Changing a minibinder against a Psychroflexus IPExxxVDY family protein

The target is an IPExxxVDY family protein from Psychroflexus.

Target sequence: MKKKKICLSDFDIYDYKLIGIHSQLEPHRIAYLINSKLDISFNRMEKDLDLKLTSKIVSFPIFEYFNQEWDTKSFLICNKVNDHYIDVPSSNLFTEEDLVQVEYLLKDHKQVDYLMKINDELNIFNPQIIIDKLSSIKQISMAYAIESKKIKYPEHLILE

Starting minibinder: MSERLRRILENPRFRNTFDYISSQDGVEEGERLYNQFLDSDDEDDDIGFAYFFLKNYYGLTYEEADRIINQ

Predicted starting complex, target first:
Amino acid sequence: MKKKKICLSDFDIYDYKLIGIHSQLEPHRIAYLINSKLDISFNRMEKDLDLKLTSKIVSFPIFEYFNQEWDTKSFLICNKVNDHYIDVPSSNLFTEEDLVQVEYLLKDHKQVDYLMKINDELNIFNPQIIIDKLSSIKQISMAYAIESKKIKYPEHLILE
Amino acid sequence: MSERLRRILENPRFRNTFDYISSQDGVEEGERLYNQFLDSDDEDDDIGFAYFFLKNYYGLTYEEADRIINQ
Repeated sequence: MKKKKICLSDFDIYDYKLIGIHSQLEPHRIAYLINSKLDISFNRMEKDLDLKLTSKIVSFPIFEYFNQEWDTKSFLICNKVNDHYIDVPSSNLFTEEDLVQVEYLLKDHKQVDYLMKINDELNIFNPQIIIDKLSSIKQISMAYAIESKKIKYPEHLILE
Repeated sequence: MSERLRRILENPRFRNTFDYISSQDGVEEGERLYNQFLDSDDEDDDIGFAYFFLKNYYGLTYEEADRIINQ
């Protein structure tokens, strides 16, 4: 009997460049600022990026932009979201801060606030061009390349 | 209400935007969101962000956002 292998060739989870961004700005403010400074057009995707955990689904805001000159898609993704617990025991003495838990899309990069994912199937894009522009923005304290092949959970960045 | 926010809301276009946000999410959330809105010495850039925010946060069309901002 021929063994059917689930096709992981669509696991082109490494066919992109990834930029980590450190900023205190809220998602919509940083997306607008990046659009202005880079002359691009990130817009909020209709559906957030869902991360399926054992007991829940966590949704991360995500913006998309199609660069027609390079025929490529780019994404700006929140790496952090606040997750609020609703079921609080009646005898609970916890404060509201005890009811909030931060969830991370990339737990091995908890210091990253935003991720820019730039599709690059031909492996020809130099992310340093974008990093240099981002680094000139005063509200962005750090921007740097993240090697996609060294991410602990690369499946979290599979976009549908 | 911060002094910066109070000064910005003297402009009717920013006040109209703030009033819409407050009507949707409440005054306290409106103040929190709006204090992060205006990080610029360029008023025209802040108006551009108001359109962007209404579109991307509330899903409004340009025409809907324009009516809110310029009512």

All structures and binding effects described here are computed by a model rather than measured.

The first step, R32P, replaces Arg32 in the binder's helix 3, which forms a salt bridge with target Glu26. Would this variant bind more weakly than the starting design, or more strongly?

Result: Far more weakly, the model predicts, and it finds no reliable bound arrangement. Proline probably distorts the helix as well as removing the charge. The start remains the working design.

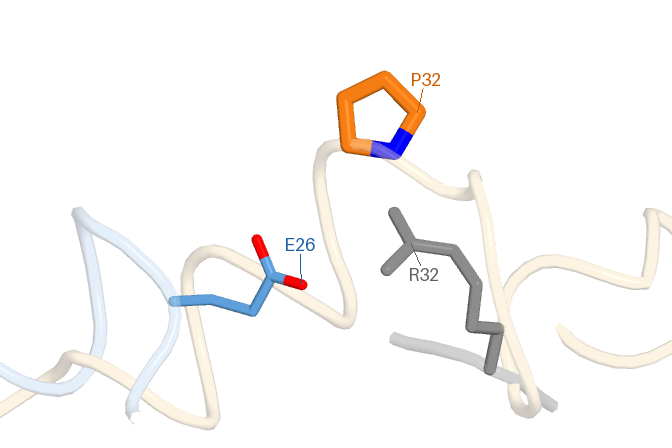
R32P overlaid on the earlier pose near target Glu26, with the old side chain gray, the new one orange and target residues blue. Only one of the repeated predictions is pictured each time, with dashes for its possible hydrogen bonds; the description keeps to bonds found in a majority of the models.

Binder Phe53, in helix 4, rests against target His28. Is F53Y predicted to improve on the working design?

Result: No, the two are roughly equal. Tyrosine also rests against His28, and binder Gln36 gains a hydrogen bond to the backbone of target Glu26. Either aromatic ring seems to serve, and Phe53 stays.

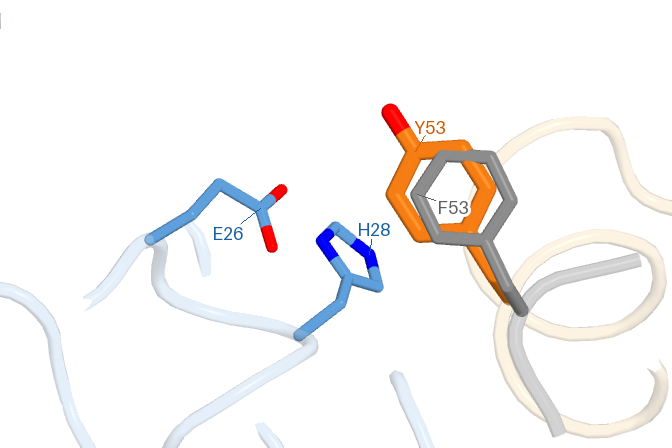
F53Y, with target Glu26 and His28.

R32N puts a short, neutral amide in place of the binder arginine that pairs with target Glu26. Does it disrupt association?

Result: Yes, predicted association is severely disrupted, with no dependable placement of the binder. Asparagine is a poor helix former, which may compound the loss of the salt bridge in this design. Arg32 stays.

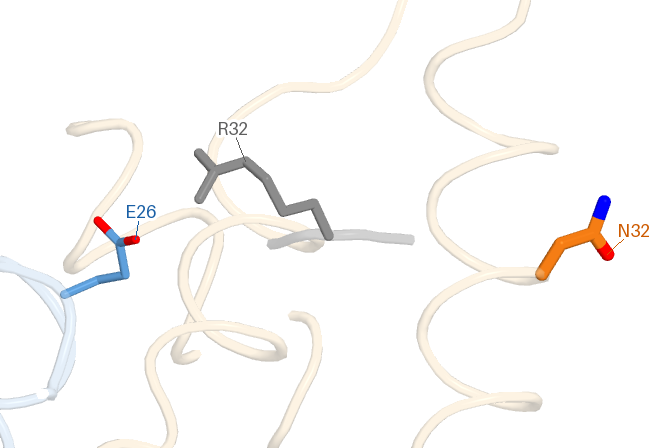
R32N overlaid on the earlier pose, with target Glu26.

Binder Ser22, in helix 2, makes no consistent contact with the target. Will the target be bound less tightly after S22V?

Result: No, more tightly, by prediction, and S22V joins the working design. Val22 has no lasting target contact either, so contacts do not explain the gain. A hydrophobic side chain might improve the binder's internal packing.

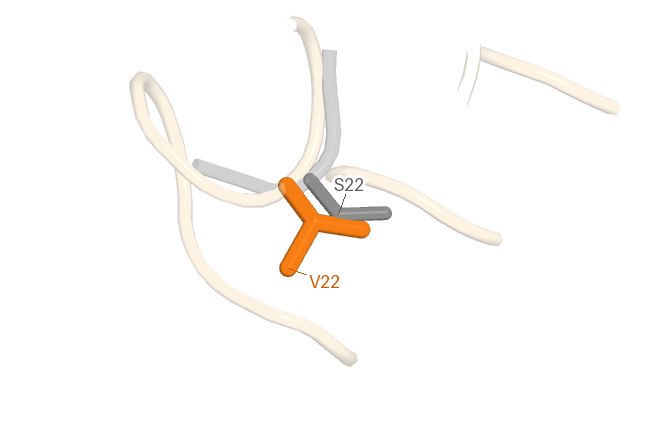
S22V, with no target residue close enough to draw.

Y34A trims binder Tyr34, a helix 3 residue with no regular target partner, to a methyl side chain. Before you order this variant, would you expect it to hurt binding?

Result: Yes, predicted binding suffers greatly, and the model cannot settle on a complex. The large ring may support the binder's own fold, so a residue can matter without touching the target. Tyr34 is kept.

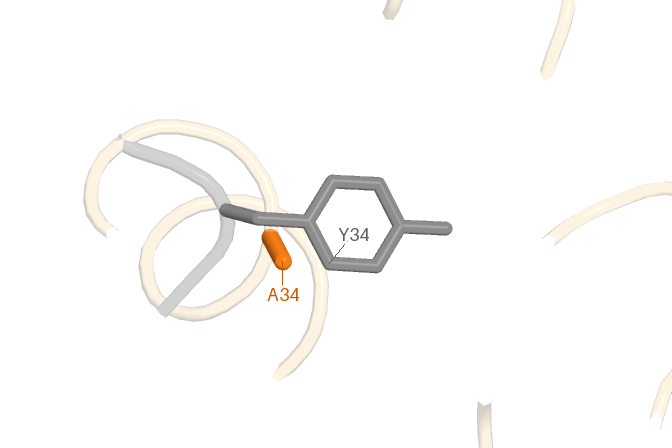
Y34A overlaid on the earlier pose, with no target residue close enough to draw.

Phe14, in the binder's helix 2, also lacks a steady target contact. Would the F14L variant bind more weakly than the working design, or more strongly?

Result: More strongly, the model predicts, and F14L is carried forward. Leu14 gains no target partner, and the backbone of binder Asp45 loses its hydrogen bond to target Tyr32. These contacts leave the improvement unexplained, though leucine may fit better between the helices.

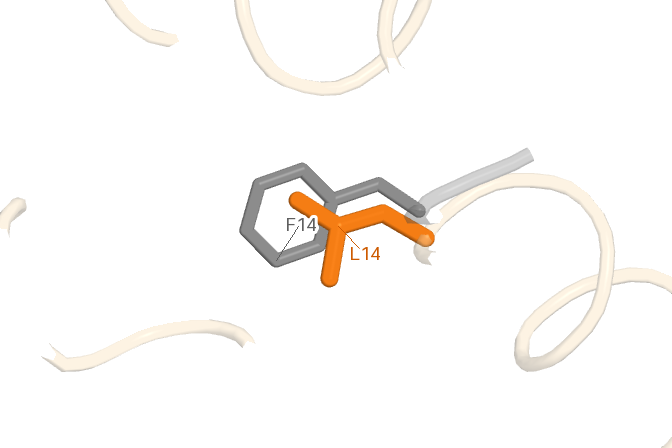
F14L, with no target residue close enough to draw.

Binder Asn56, in helix 4, hydrogen bonds through its backbone to target His28. It also bonds to target Asn43 and the backbone of target Arg44, and lies against that arginine. Is N56Q predicted to be an improvement?

Result: No, it is a large step backward. Gln56 keeps the bonds to Asn43 and Arg44 and leans on both, but the bond to His28 disappears. The extra methylene may push the binder's backbone out of position. Asn56 stays.

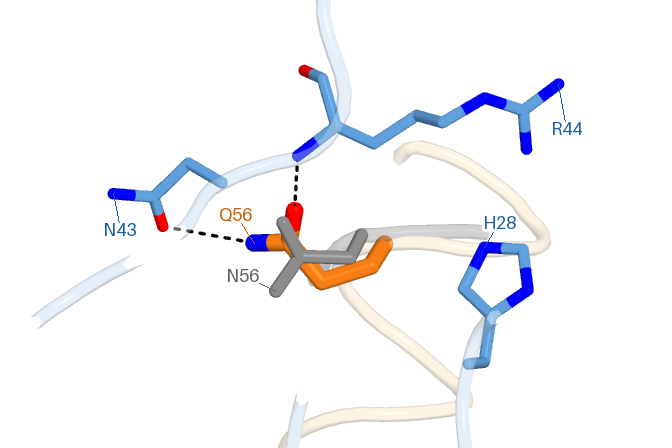
N56Q, with target His28, Asn43 and Arg44.

Binder Phe52, in helix 4, nestles among target His28, Ala31, Tyr32 and Phe63. Does F52H disrupt association?

Result: Yes, severely, in the prediction, and no trustworthy complex emerges. Histidine's smaller, more polar ring probably suits this largely nonpolar patch less well. The change is dropped.

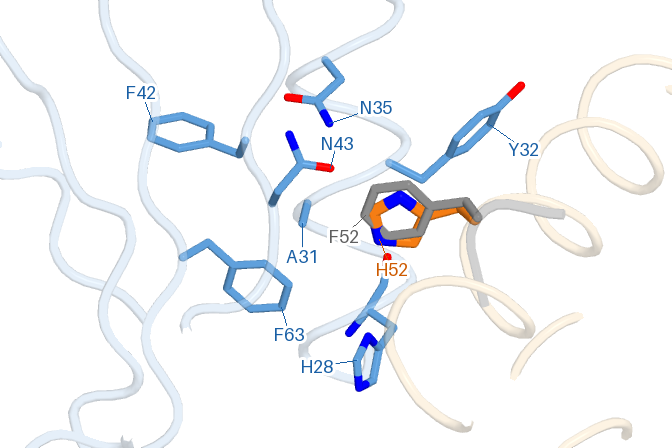
F52H, with target His28, Ala31, Tyr32, Phe63 and their neighbors.

D46Q removes the negative charge of binder Asp46, a helix 4 residue without a persistent target contact. Will the target be bound less tightly?

Result: No, it is predicted to be bound far more tightly, and D46Q enters the working design. Gln46 itself does not steadily engage the target, but the binder's helix 3 gains a hold on target Arg29. Binder Asp39 forms a salt bridge with that arginine, while binder Gln36 lies against it and hydrogen bonds to its backbone. The effect appears indirect: glutamine may stabilize helix 4, or ease repulsion in a very acidic stretch of the binder.

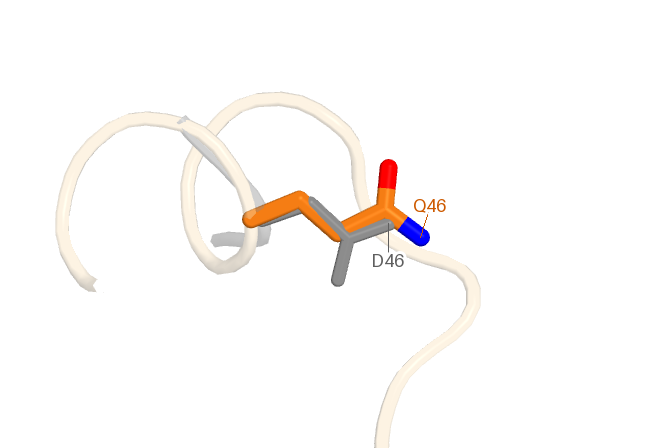
D46Q, with no target residue close enough to draw.

Binder Phe49, in helix 4, lies across target His28, Arg29 and Tyr32. Before F49L goes on an order sheet, does it look likely to hurt binding?

Result: Yes, computed binding suffers badly, and the binder's position becomes uncertain. Leucine is still hydrophobic, which suggests that this surface needs the breadth of a flat ring. Phe49 is kept.

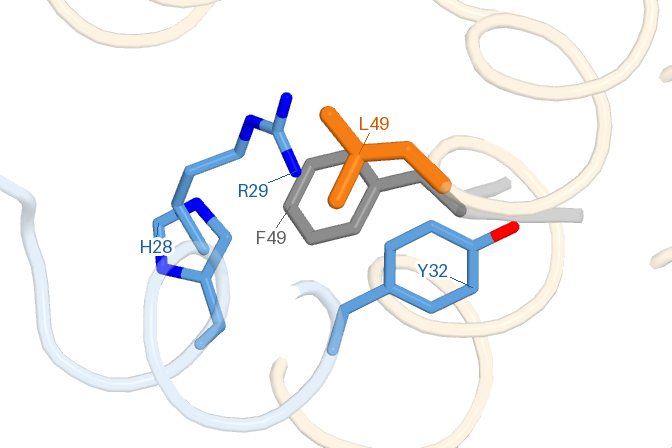
F49L, with target His28, Arg29 and Tyr32.

F53N exchanges the binder's Phe53 ring, which rests on target His28, for a small amide. Would binding be weaker or stronger?

Result: Much weaker, by prediction. Asn53 only grazes His28, and hydrogen bonds vanish between binder Gln36 and the backbone of target Arg29, and between binder Asn56 and target Asn43. The ring probably helps seat the wider interface, and it stays.

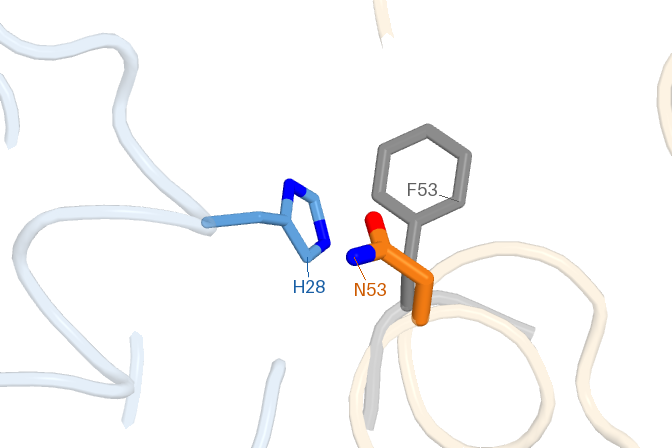
F53N, with target His28.

F52H comes up again, now in a working design containing Gln46, where binder Phe52 still meets target His28, Ala31, Tyr32 and Phe63. Is it predicted to be an improvement here?

Result: No, it is a step backward. His52 touches His28, Ala31 and Tyr32 and hydrogen bonds to the His28 backbone, but loses Phe63. Binder Gln36 also lets go of target Arg29. The new bond apparently cannot repay the lost packing, so Phe52 remains.

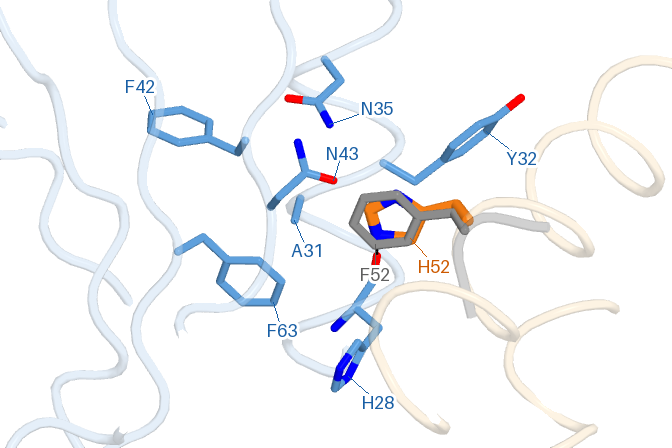
F52H, with target His28, Ala31, Tyr32, Phe63 and nearby residues.

R32V places a small, branched hydrocarbon where binder Arg32 makes its salt bridge to target Glu26. Does it disrupt association?

Result: No, predicted association is about the same, and Arg32 is retained. Val32 has no regular target contact, and binder Gln36 loses its hold on target Arg29. The salt bridge thus seems dispensable here. Proline and asparagine may have harmed mainly the helix, or the changes adopted since may have made the design more tolerant. These steps cannot separate the two explanations.

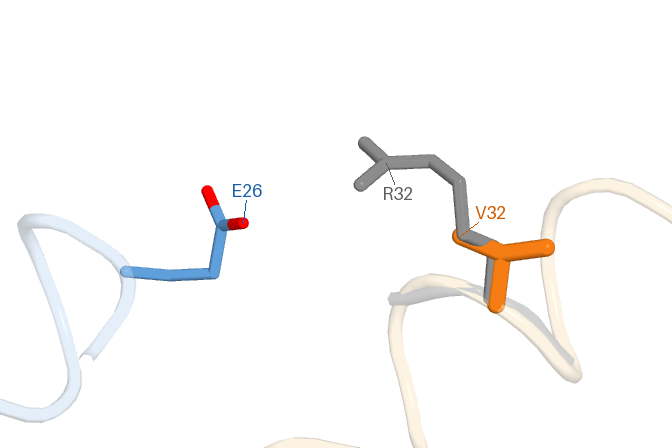
R32V, with target Glu26.

F53S puts serine in place of binder Phe53, the helix 4 ring beside target His28. Will the target be bound less tightly?

Result: Yes, far less tightly, the model predicts. Ser53 hardly reaches His28. Binder Gln36 trades its hydrogen bond to the target backbone at Arg29 for one at Glu26, binder Lys55 loses a bond to target Asn43, and the backbone of binder Asn56 loses its bond to His28. As with asparagine, a small polar group seems unable to replace the ring. Phe53 stays.

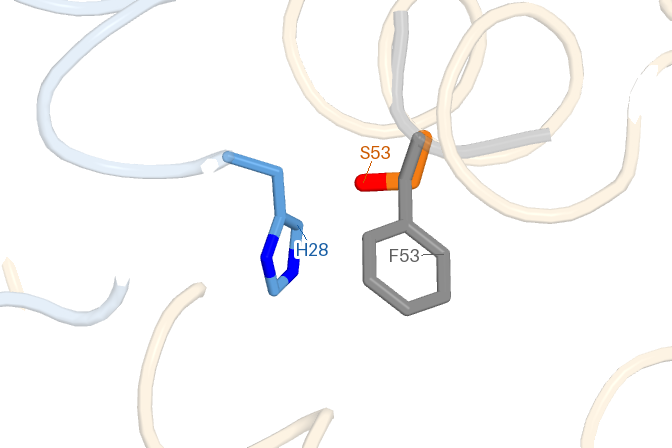
F53S, with target His28.

Binder Tyr57, in helix 4, also leans on target His28. Before ordering Y57R, should you expect it to hurt binding?

Result: Yes, predicted binding suffers. Arg57 makes only glancing contact with His28, probably because a flexible, charged chain covers the histidine less well than a ring does. Tyr57 is kept.

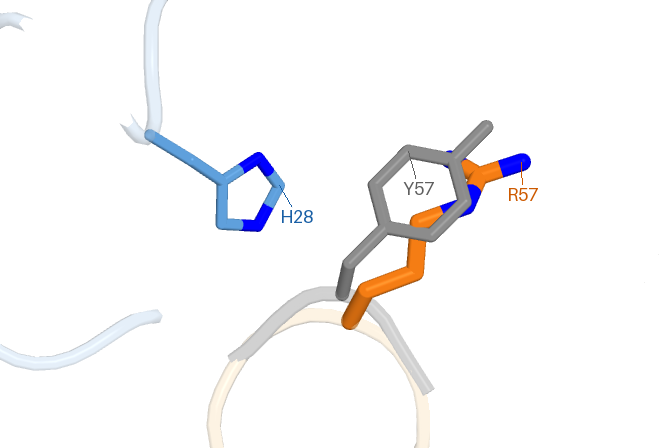
Y57R, with target His28.

F52Q substitutes glutamine for binder Phe52, amid target His28, Ala31, Tyr32 and Phe63. Would this variant bind more weakly or more strongly?

Result: Far more weakly, by prediction, with no convincing bound structure. Like histidine, glutamine probably offers too little nonpolar surface for this patch. The working design is unchanged.

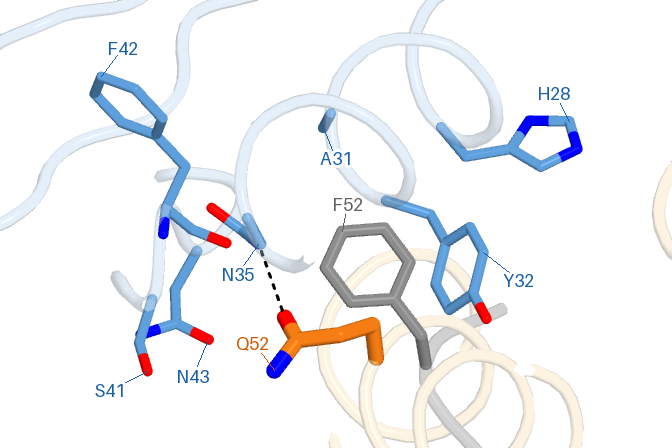
F52Q, with target His28, Ala31, Tyr32 and surrounding residues.

The best design overall carries S22V, F14L and D46Q, and is predicted to bind far better than the start.

Final sequence: MSERLRRILENPRLRNTFDYIVSQDGVEEGERLYNQFLDSDDEDDQIGFAYFFLKNYYGLTYEEADRIINQ

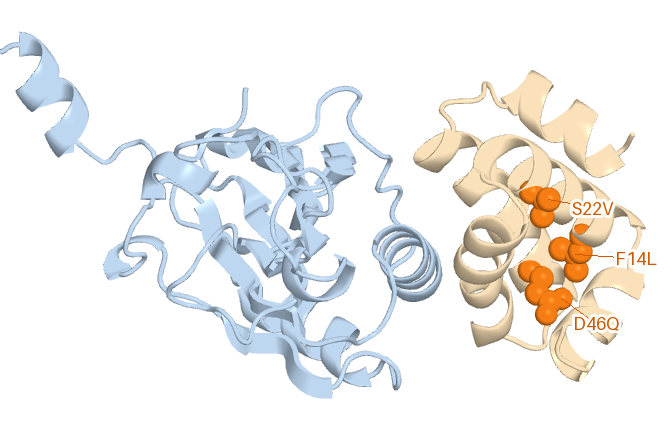
The whole final complex, with the target pale blue, the binder pale orange and the side chains changed by S22V, F14L and D46Q as orange spheres.

For this target, the predictions favor an aromatic face on the binder's helix 4, gathered around target His28. Phenylalanine is preferred at binder position 49, against target Arg29 and Tyr32, and at 52, where it also reaches target Ala31 and Phe63. Binder position 53 accepts phenylalanine or tyrosine, and 57 does better with tyrosine than arginine. Beside these rings, binder Asn56 appears to have a suitable length to link target His28, Asn43 and Arg44, with binder Lys55 also bonding to Asn43.

Polar contacts complete the modelled interface. Binder Asp39 and Asp45 form salt bridges with target Arg29, which binder Gln36 also holds. Asp39 hydrogen bonds to target Gln139, and the Asp45 backbone again bonds to target Tyr32. Binder Arg32 pairs with target Glu26, though valine does about as well in the final design.

Away from the contacts, the predictions favor Leu14, Val22, Tyr34 and Gln46 in the binder. They argue against swapping its interface rings for smaller, aliphatic or strongly polar side chains, lengthening Asn56, cutting Tyr34 down to alanine, or placing proline or asparagine at position 32.